The binder covered a helical face of the EH domain of actin cytoskeleton-regulatory complex protein END3 from Eremothecium gossypii, together with the loops beside it. The helices offered aromatic and aliphatic side chains interspersed with glycines, while the loops offered acidic residues and accessible backbone.

Target sequence: EIKKYWQIFSGLSPSDNKVTHDQVAPILHNSKLEAGVLGKIWFLSDIDGDGNLDFEEFVICMRLIFDMVNQNITAVPDELPDWLVPGSKVE

Starting antibody Fv: VH: QVQLVQSGAEVKKPGASVKVSCKASGYTDIYRAIHWVRQAPGQGLEWMGYILPAYGYTKYNEKFRGKATMTSDTSASTAYMELSSLRSDDTAVYYCARGEGRYSGLAYWGQGTTVTVSS VL: DIVMTQSPSTLSASVGDRVTITCKASQDIKSRLAWYQQKPGKAPKLLISDASSLQSGVPSRFSGSGSGTEFTLTISSLQPDDFATYFCQQVKYSPYTFGQGTKLEIK

Predicted complex (target, then binder):
């Protein structure tokens, strides 16, 4: 699963190991999720707040999209559950 | 460097509405949230909510739902907050603010907009 | 809503003193706490994010510590410019509540 996300991330041509919203936008659009849902996912994923996603943040974004698309969850949570927050960003 | 410039002070009568603007300049990112915070005279800070301009997504402190309406115009790099059915206890300074990330706190603040509601 | 309680409400100190302001959260917020300084008539200024991370341009005499429910802001050697009101804010759970503030008065 992480290896699949790495392949997608690498395919977006990251700069300094980060991807921009414009680079992720096609994935967001193709999910068919509503704009409000996508906005909430983006807000939750950008933990460092540099406007770009590193790989750990990208994985959060992809997992939330995947879980919504596959109906593993019915709504994006208002706050990230602690188990989804990368260890390097818990502090 | 991000700068947030708010609209000027307002004096309103009870029952009126007011719309405060918050224009972002410098480096602007429509995918980051703009927060609104109020401070009544001599009081502390209250978080009112945020808007994510690119998506129009809003999250309100439930205390202010129905009182405040947050909108944005991404082409003008401007966020708005409208307060309806003003009462005297809505008298406060209203700030817009932006953080760098989800947990970073609010690094950039507007200068504040004083709204005075008096009969 | 998470209640953030600061102590003391008012603190009087002299230039050069070490001062400590505390902030208690009503539930575990991990390290998701910010500290702000506010001077009269001005917007708040972010000093510390994530409990202990000093913002760029903030003097090194400011430090933050704590996790879970108890947090401290320390000024190691008080300067005249530090006369202000200080607020904590938890940023883990919406609504992102502030403490009631601590007014630091310089003798």
């Amino acid at each position: 699963e992480i290896k699949k996300y790495w392949q997608i991330f690498s395919g977006l041509s990251p700069s300094d190991n980060k991807v921009t919203h414009d680079q992720v936008a096609p994935i967001l659009h193709n999910s068919k999720l509503e704009a409000g849902v996508l906005g909430k996912i983006w807000f939750l994923s950008d933990i460092d707040g540099d406007g770009n996603l590193d790989f750990e943040e990208f994985v959060i974004c992809m997992r939330l999209i995947f879980d919504m698309v596959n109906q593993n969850i019915t709504a994006v949570p208002d706050e990230l559950p602690d188990w989804l927050v990368p260890g390097s960003k818990v502090e | 460097q991000v700068q947030l410039v708010q609209s000027g002070a307002e004096v309103k009568k009870p029952g009126a509405s007011v719309k405060v603007s918050c224009k972002a300049s410098g480096y602007t990112d429509i995918y980051r949230a703009i927060h609104w915070v109020r401070q009544a005279p001599g009081q502390g800070l209250e978080w009112m909510g945020y808007i994510l301009p690119a998506y129009g997504y809003t999250k309100y402190n439930e205390k202010f739902r129905g009182k405040a309406t947050m909108t944005s115009d991404t082409s003008a790099s401007t966020a708005y907050m409208e307060l309806s059915s003003l009462r005297s206890d809505d008298t406060a300074v209203y700030y817009c603010a932006r953080g760098e990330g989800r947990y970073s706190g609010l690094a950039y603040w507007g200068q504040g907009t004083t709204v005075t509601v008096s009969s | 809503d998470i209640v953030m309680t600061q102590s003391p409400s008012t603190l009087s100190a002299s230039v050069g003193d070490r001062v400590t302001i505390t902030c208690k959260a009503s539930q575990d917020i991990k390290s998701r706490l910010a500290w702000y300084q506010q001077k009269p008539g001005k917007a708040p200024k972010l000093l510390i994010s994530d409990a202990s991370s000093l913002q760029s341009g903030v003097p090194s005499r400011f430090s933050g510590s704590g996790s879970g429910t108890e947090f401290t802001l320390t000024i190691s050697s008080l300067q005249p410019d530090d006369f202000a009101t200080y607020f904590c804010q938890q940023v883990k759970y919406s609504p992102y509540t502030f403490g009631q503030g601590t007014k630091l008065e310089i003798k």

All structures and binding effects described here were predicted by computation, and none was measured. Binder residues carry the prefix HC (heavy chain) or LC (light chain) and are numbered sequentially along each chain; residues without a prefix belong to the target.

In the starting design, CDR-H1 and CDR-H2 lay over the helical surface around His21, Trp42 and Phe43. CDR-H3 followed the loop from Asp46 to Gly49, and the light chain faced Glu79, Asp82 and the target's C-terminal end. Each variant was made from the running best and compared with it.

The first variant, LC K92R, changed a CDR-L3 lysine that formed a salt bridge with Asp82. Predicted affinity stayed about the same, and the starting design remained the running best. The arginine kept the salt bridge and added a hydrogen bond to the Leu80 backbone, suggesting that either basic side chain suited this acidic spot.

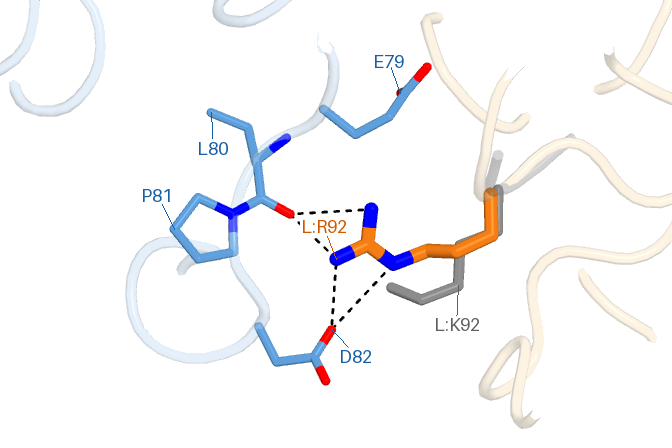
LC K92R near Glu79, Leu80, Pro81 and Asp82, with the old side chain in gray, the new one in orange and target residues in blue. Dashes in these pictures mark polar contacts in a single prediction; the description keeps to bonds found in a majority of the models.

HC A54L enlarged a CDR-H2 alanine that had no consistent contact with the target. This variant was a far better predicted binder and became the running best. The leucine lay against His21 and Trp42, while HC Tyr31 gave up its Trp42 contact and its hydrogen bond to His21. HC Leu52 also reached Phe43, and HC Tyr55 reached Leu28. The gain probably came from covering ring surfaces that alanine was too short to reach.

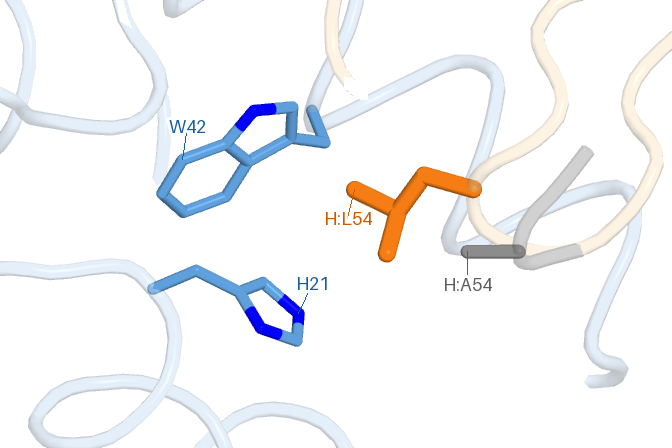
HC A54L beside target residues His21 and Trp42.

The next variant combined HC Y50I with LC D50H. HC Tyr50 had rested against Phe43, and LC Asp50 had sat close to the like charge of Glu91. The pair was predicted to be harmless but offered no advantage and was not kept. The isoleucine still touched Phe43, whereas the histidine made no lasting contact. Removing the apparent repulsion seemed to matter little, unless the two mutations offset each other.

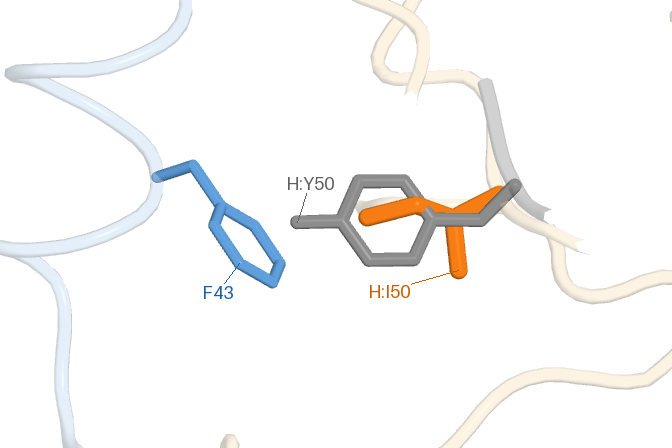
HC Y50I beside target residue Phe43.

HC Y31F removed the hydroxyl from a CDR-H1 tyrosine that touched His21 and Gly51. The modelled interaction was about as strong as before, so the tyrosine stayed. Phenylalanine preserved those contacts and also met Trp42, implying that the ring was sufficient in this background.

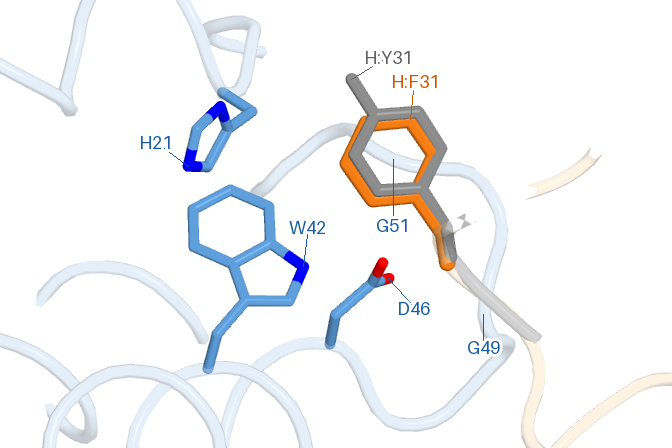
HC Y31F with His21, Trp42, Asp46, Gly49 and Gly51.

LC R32V shortened a CDR-L1 arginine that only grazed Val85, Lys89, Val90 and Glu91. Predicted affinity hardly moved, and the mutation was set aside. The valine just brushed Val90, and elsewhere HC Arg102 lost its salt bridge with Glu79. Neither that bridge nor the glancing contacts of LC Arg32 appeared essential.

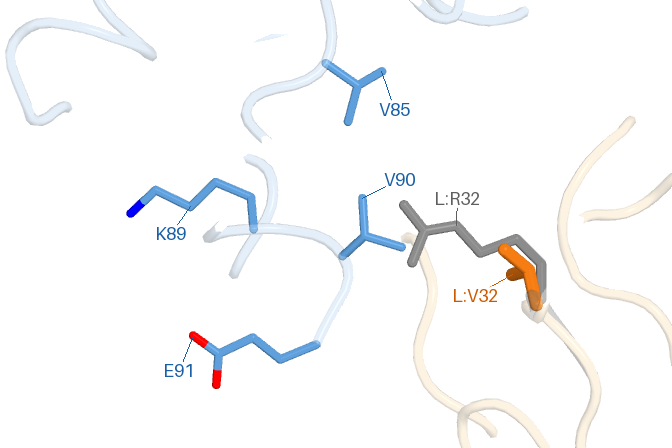
LC R32V with Val85, Lys89, Val90 and Glu91.

In CDR-L3, LC Y93W replaced a tyrosine lying against Glu79. The variant was expected to bind about as well as the running best and was not adopted. Tryptophan lay against the same glutamate, so the larger ring apparently found little more to cover.

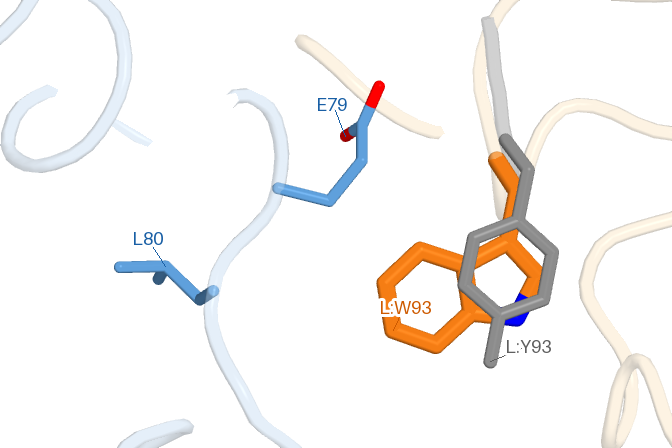
LC Y93W near target residues Glu79 and Leu80.

HC Y55R changed the CDR-H2 tyrosine that hydrogen-bonded to His21 and nestled among His21, Leu28, Leu38 and Gly39. Predicted affinity fell sharply, and the tyrosine was retained. The arginine could not be placed reliably, so its contacts cannot explain the result. A flexible, charged side chain was plausibly a poor substitute for a ring in this largely nonpolar site.

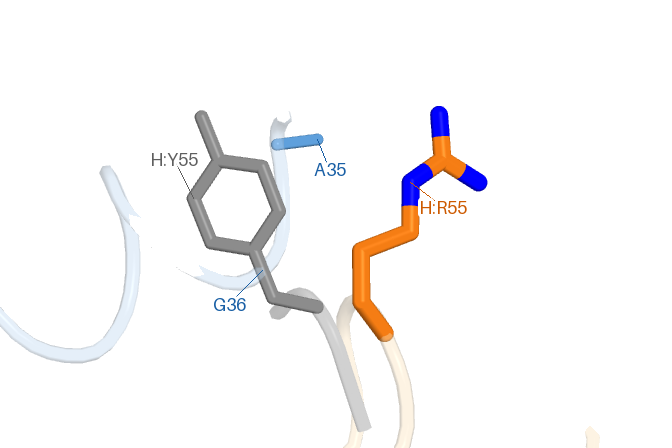
HC Y55R near Ala35 and Gly36, with the old binder superimposed on the new pose.

LC Y96N replaced a CDR-L3 tyrosine that hydrogen-bonded to Glu79. The mutation was predicted to be harmless, though it was not carried forward. The asparagine had no stable target contact, and the salt bridge from HC Arg102 to Glu79 disappeared too. These polar links may have added little because water competes well for a carboxylate.

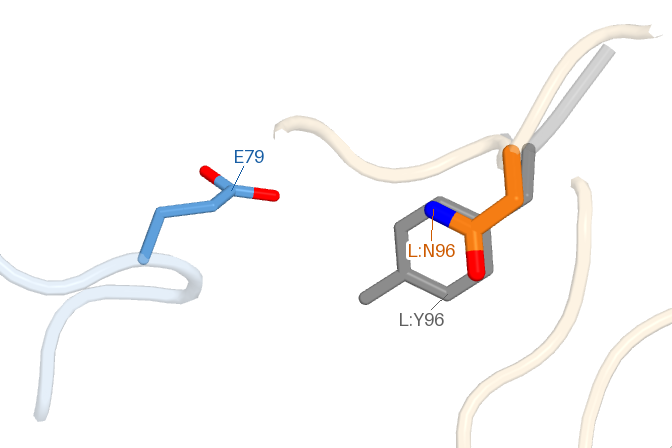
LC Y96N near target residue Glu79.

HC D29S was then paired with LC K92R. HC Asp29, in CDR-H1, had only skimmed Gly49, and LC Lys92 had formed its salt bridge with Asp82. Predicted affinity rose slightly, and both mutations joined HC A54L in the running best. The serine still skimmed Gly49, while the arginine held Asp82 and hydrogen-bonded to the Leu80 backbone. Removing a negative charge near an acidic loop may have helped. However, HC D29S was never tested alone, and LC K92R had been neutral in a different background, so neither can take the credit.

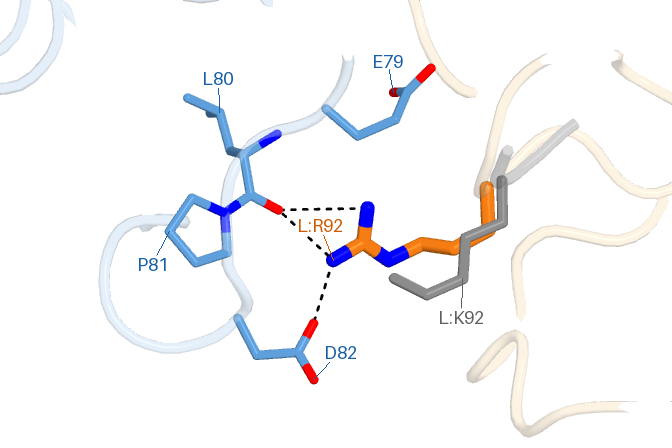
LC K92R, one mutation of the pair, with Glu79, Leu80, Pro81 and Asp82.

Another variant combined HC L54A with HC R102S. HC Leu54 had covered His21 and Trp42. HC Arg102, in CDR-H3, had stretched across Phe43, Leu44 and Ile47, with a backbone hydrogen bond to Ile47 and a salt bridge to Glu79. The result was a poorer predicted binder and was dropped. The alanine lost touch with the target; the serine kept Phe43 and hydrogen-bonded to nearby backbone, but gave up the other packing and the salt bridge. Undoing HC A54L probably contributed, although the serine's own effect was not isolated.

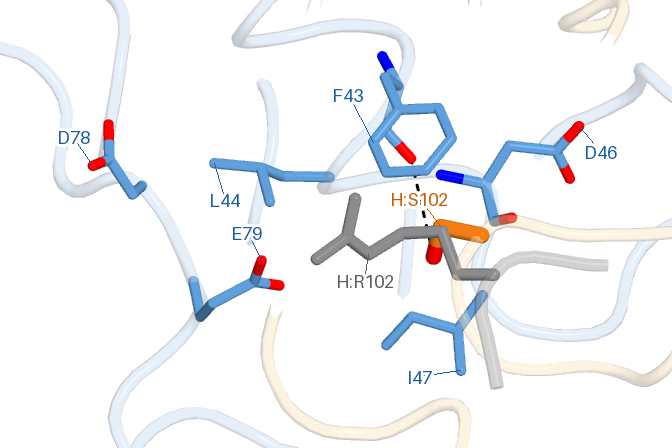
HC R102S with Phe43, Leu44, Asp46, Ile47, Asp78 and Glu79.

HC R32Q and LC R32Q together neutralized an arginine in each chain. HC Arg32 had touched Gly49 and hydrogen-bonded to its backbone, while LC Arg32 had grazed Lys89, Val90 and Glu91. The modelled interaction was essentially unchanged in strength, and neither mutation was kept. HC Gln32 bonded to the backbones of Asp48 and Gly49, and LC Gln32 made no persistent contact. This suggested that hydrogen bonding to that loop did not require a charge.

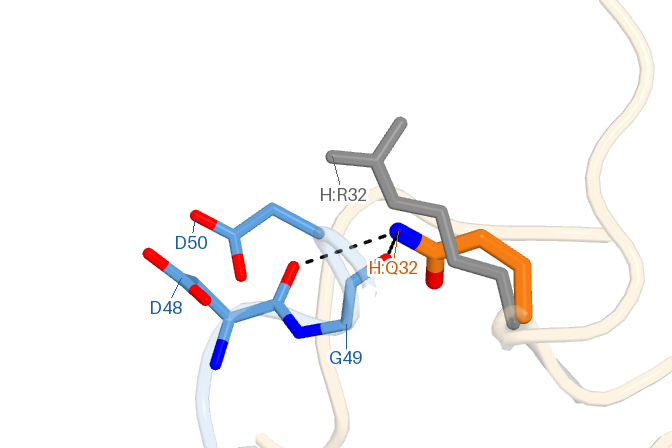
HC R32Q beside Asp48, Gly49 and Asp50.

HC A33L came with LC Y96H, changing a CDR-H1 alanine against Phe43 and the tyrosine that touched and hydrogen-bonded to Glu79. The modelled interaction got weaker, so the running best stood. The leucine still met Phe43, but HC Tyr50 no longer did, and the histidine lost Glu79. Since LC Y96N had been tolerated, crowding around Phe43 is a plausible cause, though an effect of the histidine cannot be excluded.

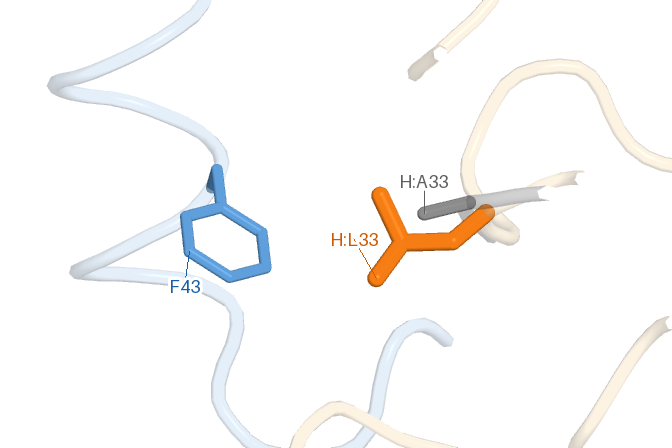
HC A33L beside target residue Phe43.

LC R32Y put an aromatic ring in place of the arginine at the fringe of Lys89, Val90 and Glu91. It was predicted to be slightly helpful and was added to the running best. The tyrosine settled against Val90, and HC Arg102 gained a hydrogen bond to the Asp78 backbone. A broad ring probably covered Val90 in a way that arginine, valine and glutamine had not.

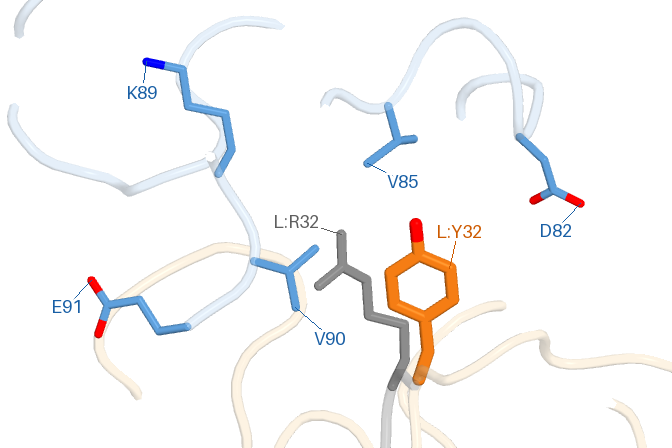
LC R32Y with Asp82, Val85, Lys89, Val90 and Glu91.

LC S94A changed a CDR-L3 serine whose backbone hydrogen-bonded to Glu79. Predicted affinity held level, and the serine stayed. Alanine made the same bond, as would be expected of a contact that did not use the side chain.

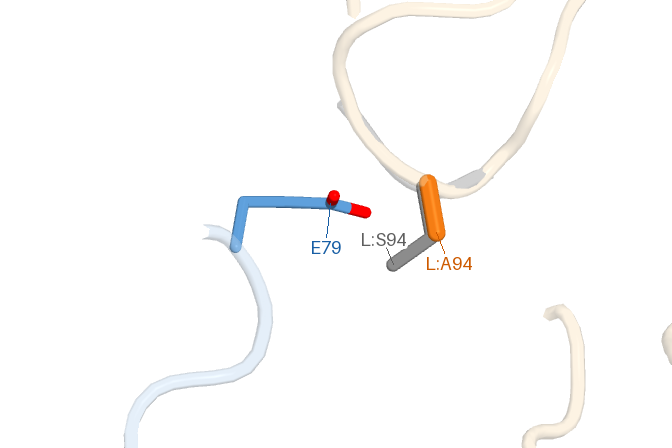
LC S94A near target residue Glu79.

HC R102I replaced the arginine that spanned Phe43, Leu44 and Ile47, bonded to the backbones of Ile47 and Asp78, and paired with Glu79. The variant was a comparable predicted binder and did not displace the running best. Isoleucine preserved the nonpolar contacts and the Ile47 backbone bond while losing the links to Asp78 and Glu79. Much of the arginine's value therefore seemed to lie in its aliphatic stem and main chain.

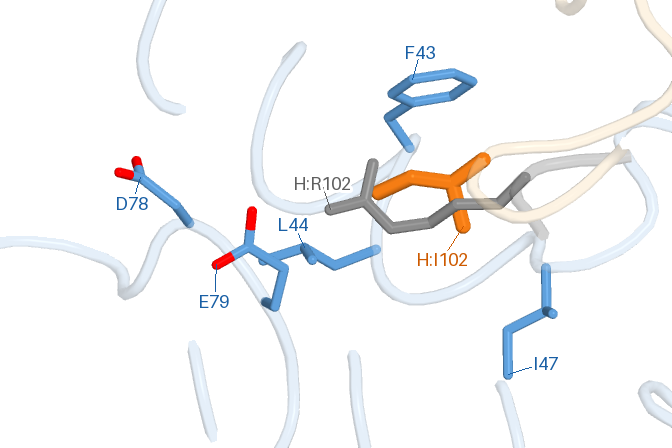
HC R102I with Phe43, Leu44, Ile47, Asp78 and Glu79.

HC R102F placed a ring at the same position, where arginine ran over Phe43, Leu44 and Ile47 toward Asp78 and Glu79. This variant was expected to be a weaker binder and was not kept. Phenylalanine retained the nonpolar contacts and the Ile47 backbone bond, and also touched Glu79. Around it, HC Tyr103 traded Ile47 for Glu79, LC Tyr32 lost Val90, and LC Tyr93 lost Glu79. Because uncharged isoleucine had been tolerated, the likelier problem was a rigid, bulky ring disturbing its neighbors.

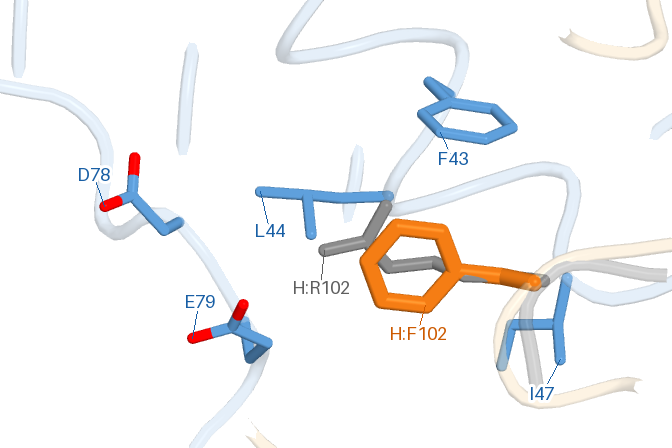
HC R102F with Phe43, Leu44, Ile47, Asp78 and Glu79.

LC S53N altered a CDR-L2 serine with no regular target contact. It was predicted to be harmless, and the running best stayed as it was. The asparagine likewise failed to engage the target, consistent with a position outside the working interface.

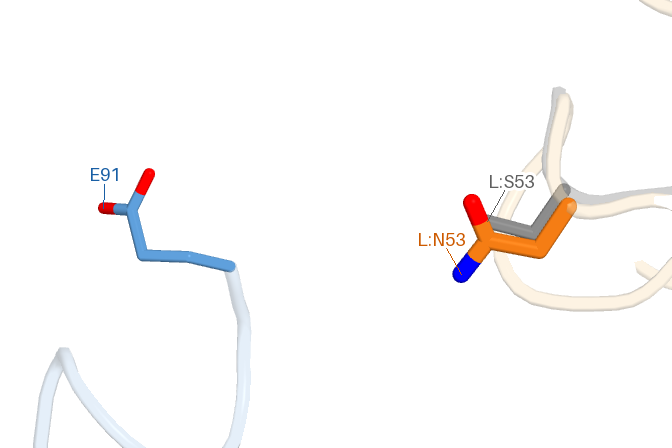
LC S53N shown with target residue Glu91.

HC Y55H substituted a smaller ring for the tyrosine that hydrogen-bonded to His21 and contacted His21, Leu28, Ala35, Leu38 and Gly39. The variant was a far poorer predicted binder and was discarded. Histidine kept the hydrogen bond, but its packing shrank to Gly39. Together with HC Y55R, this suggested that the site depended on a large ring covering nonpolar surface, which the hydrogen bond could not replace.

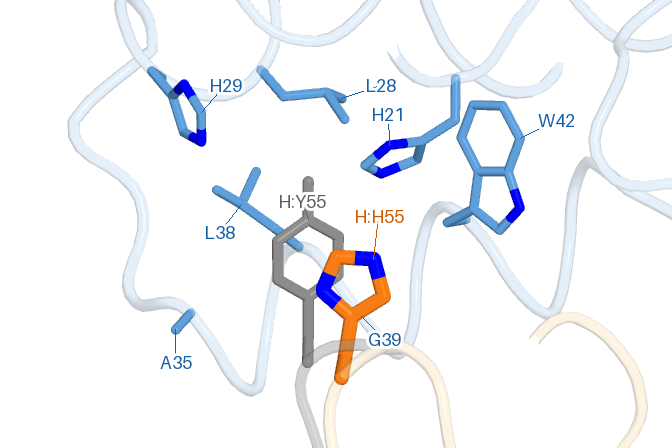
HC Y55H with His21, Leu28, His29, Ala35, Leu38, Gly39 and Trp42.

The best design overall carried HC D29S, HC A54L, LC R32Y and LC K92R. It was a far better predicted binder than the start, and its interface was modelled with moderate confidence.

Final design: VH: QVQLVQSGAEVKKPGASVKVSCKASGYTSIYRAIHWVRQAPGQGLEWMGYILPLYGYTKYNEKFRGKATMTSDTSASTAYMELSSLRSDDTAVYYCARGEGRYSGLAYWGQGTTVTVSS VL: DIVMTQSPSTLSASVGDRVTITCKASQDIKSYLAWYQQKPGKAPKLLISDASSLQSGVPSRFSGSGSGTEFTLTISSLQPDDFATYFCQQVRYSPYTFGQGTKLEIK

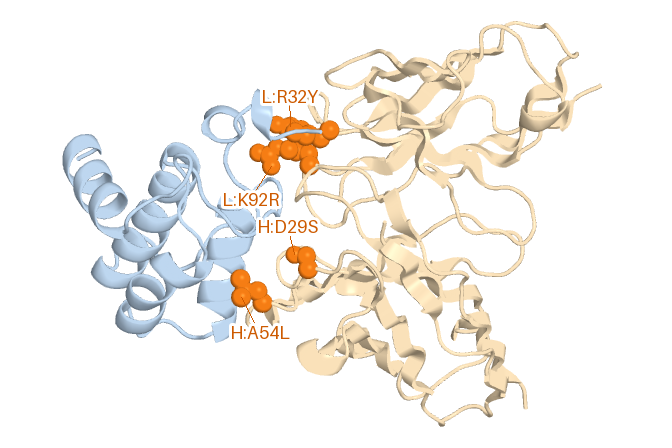
The whole final complex, with the target in pale blue, the binder in pale orange and side chains that differ from the start as orange spheres.

For this target, the predictions favored close nonpolar coverage of the helical face above all. CDR-H2 carried the largest effects, with leucine at HC 54 over His21 and Trp42 and tyrosine at HC 55 among His21, Leu28, Ala35, Leu38 and Gly39. At HC 102, they favored an aliphatic stretch, from arginine or isoleucine, across Phe43, Leu44 and Ile47, with the backbone bonded to Ile47. Smaller gains came from tyrosine at LC 32 against Val90 and from serine at HC 29 combined with arginine at LC 92.

The predictions argued against arginine or histidine at HC 55, alanine at HC 54 and phenylalanine at HC 102, and less certainly against added bulk at HC 33. Although the target's loops were acidic, several positive charges and polar links to Glu79 could be removed at little predicted cost, so side-chain fit on the helices appeared to matter more than charge pairing at the edges.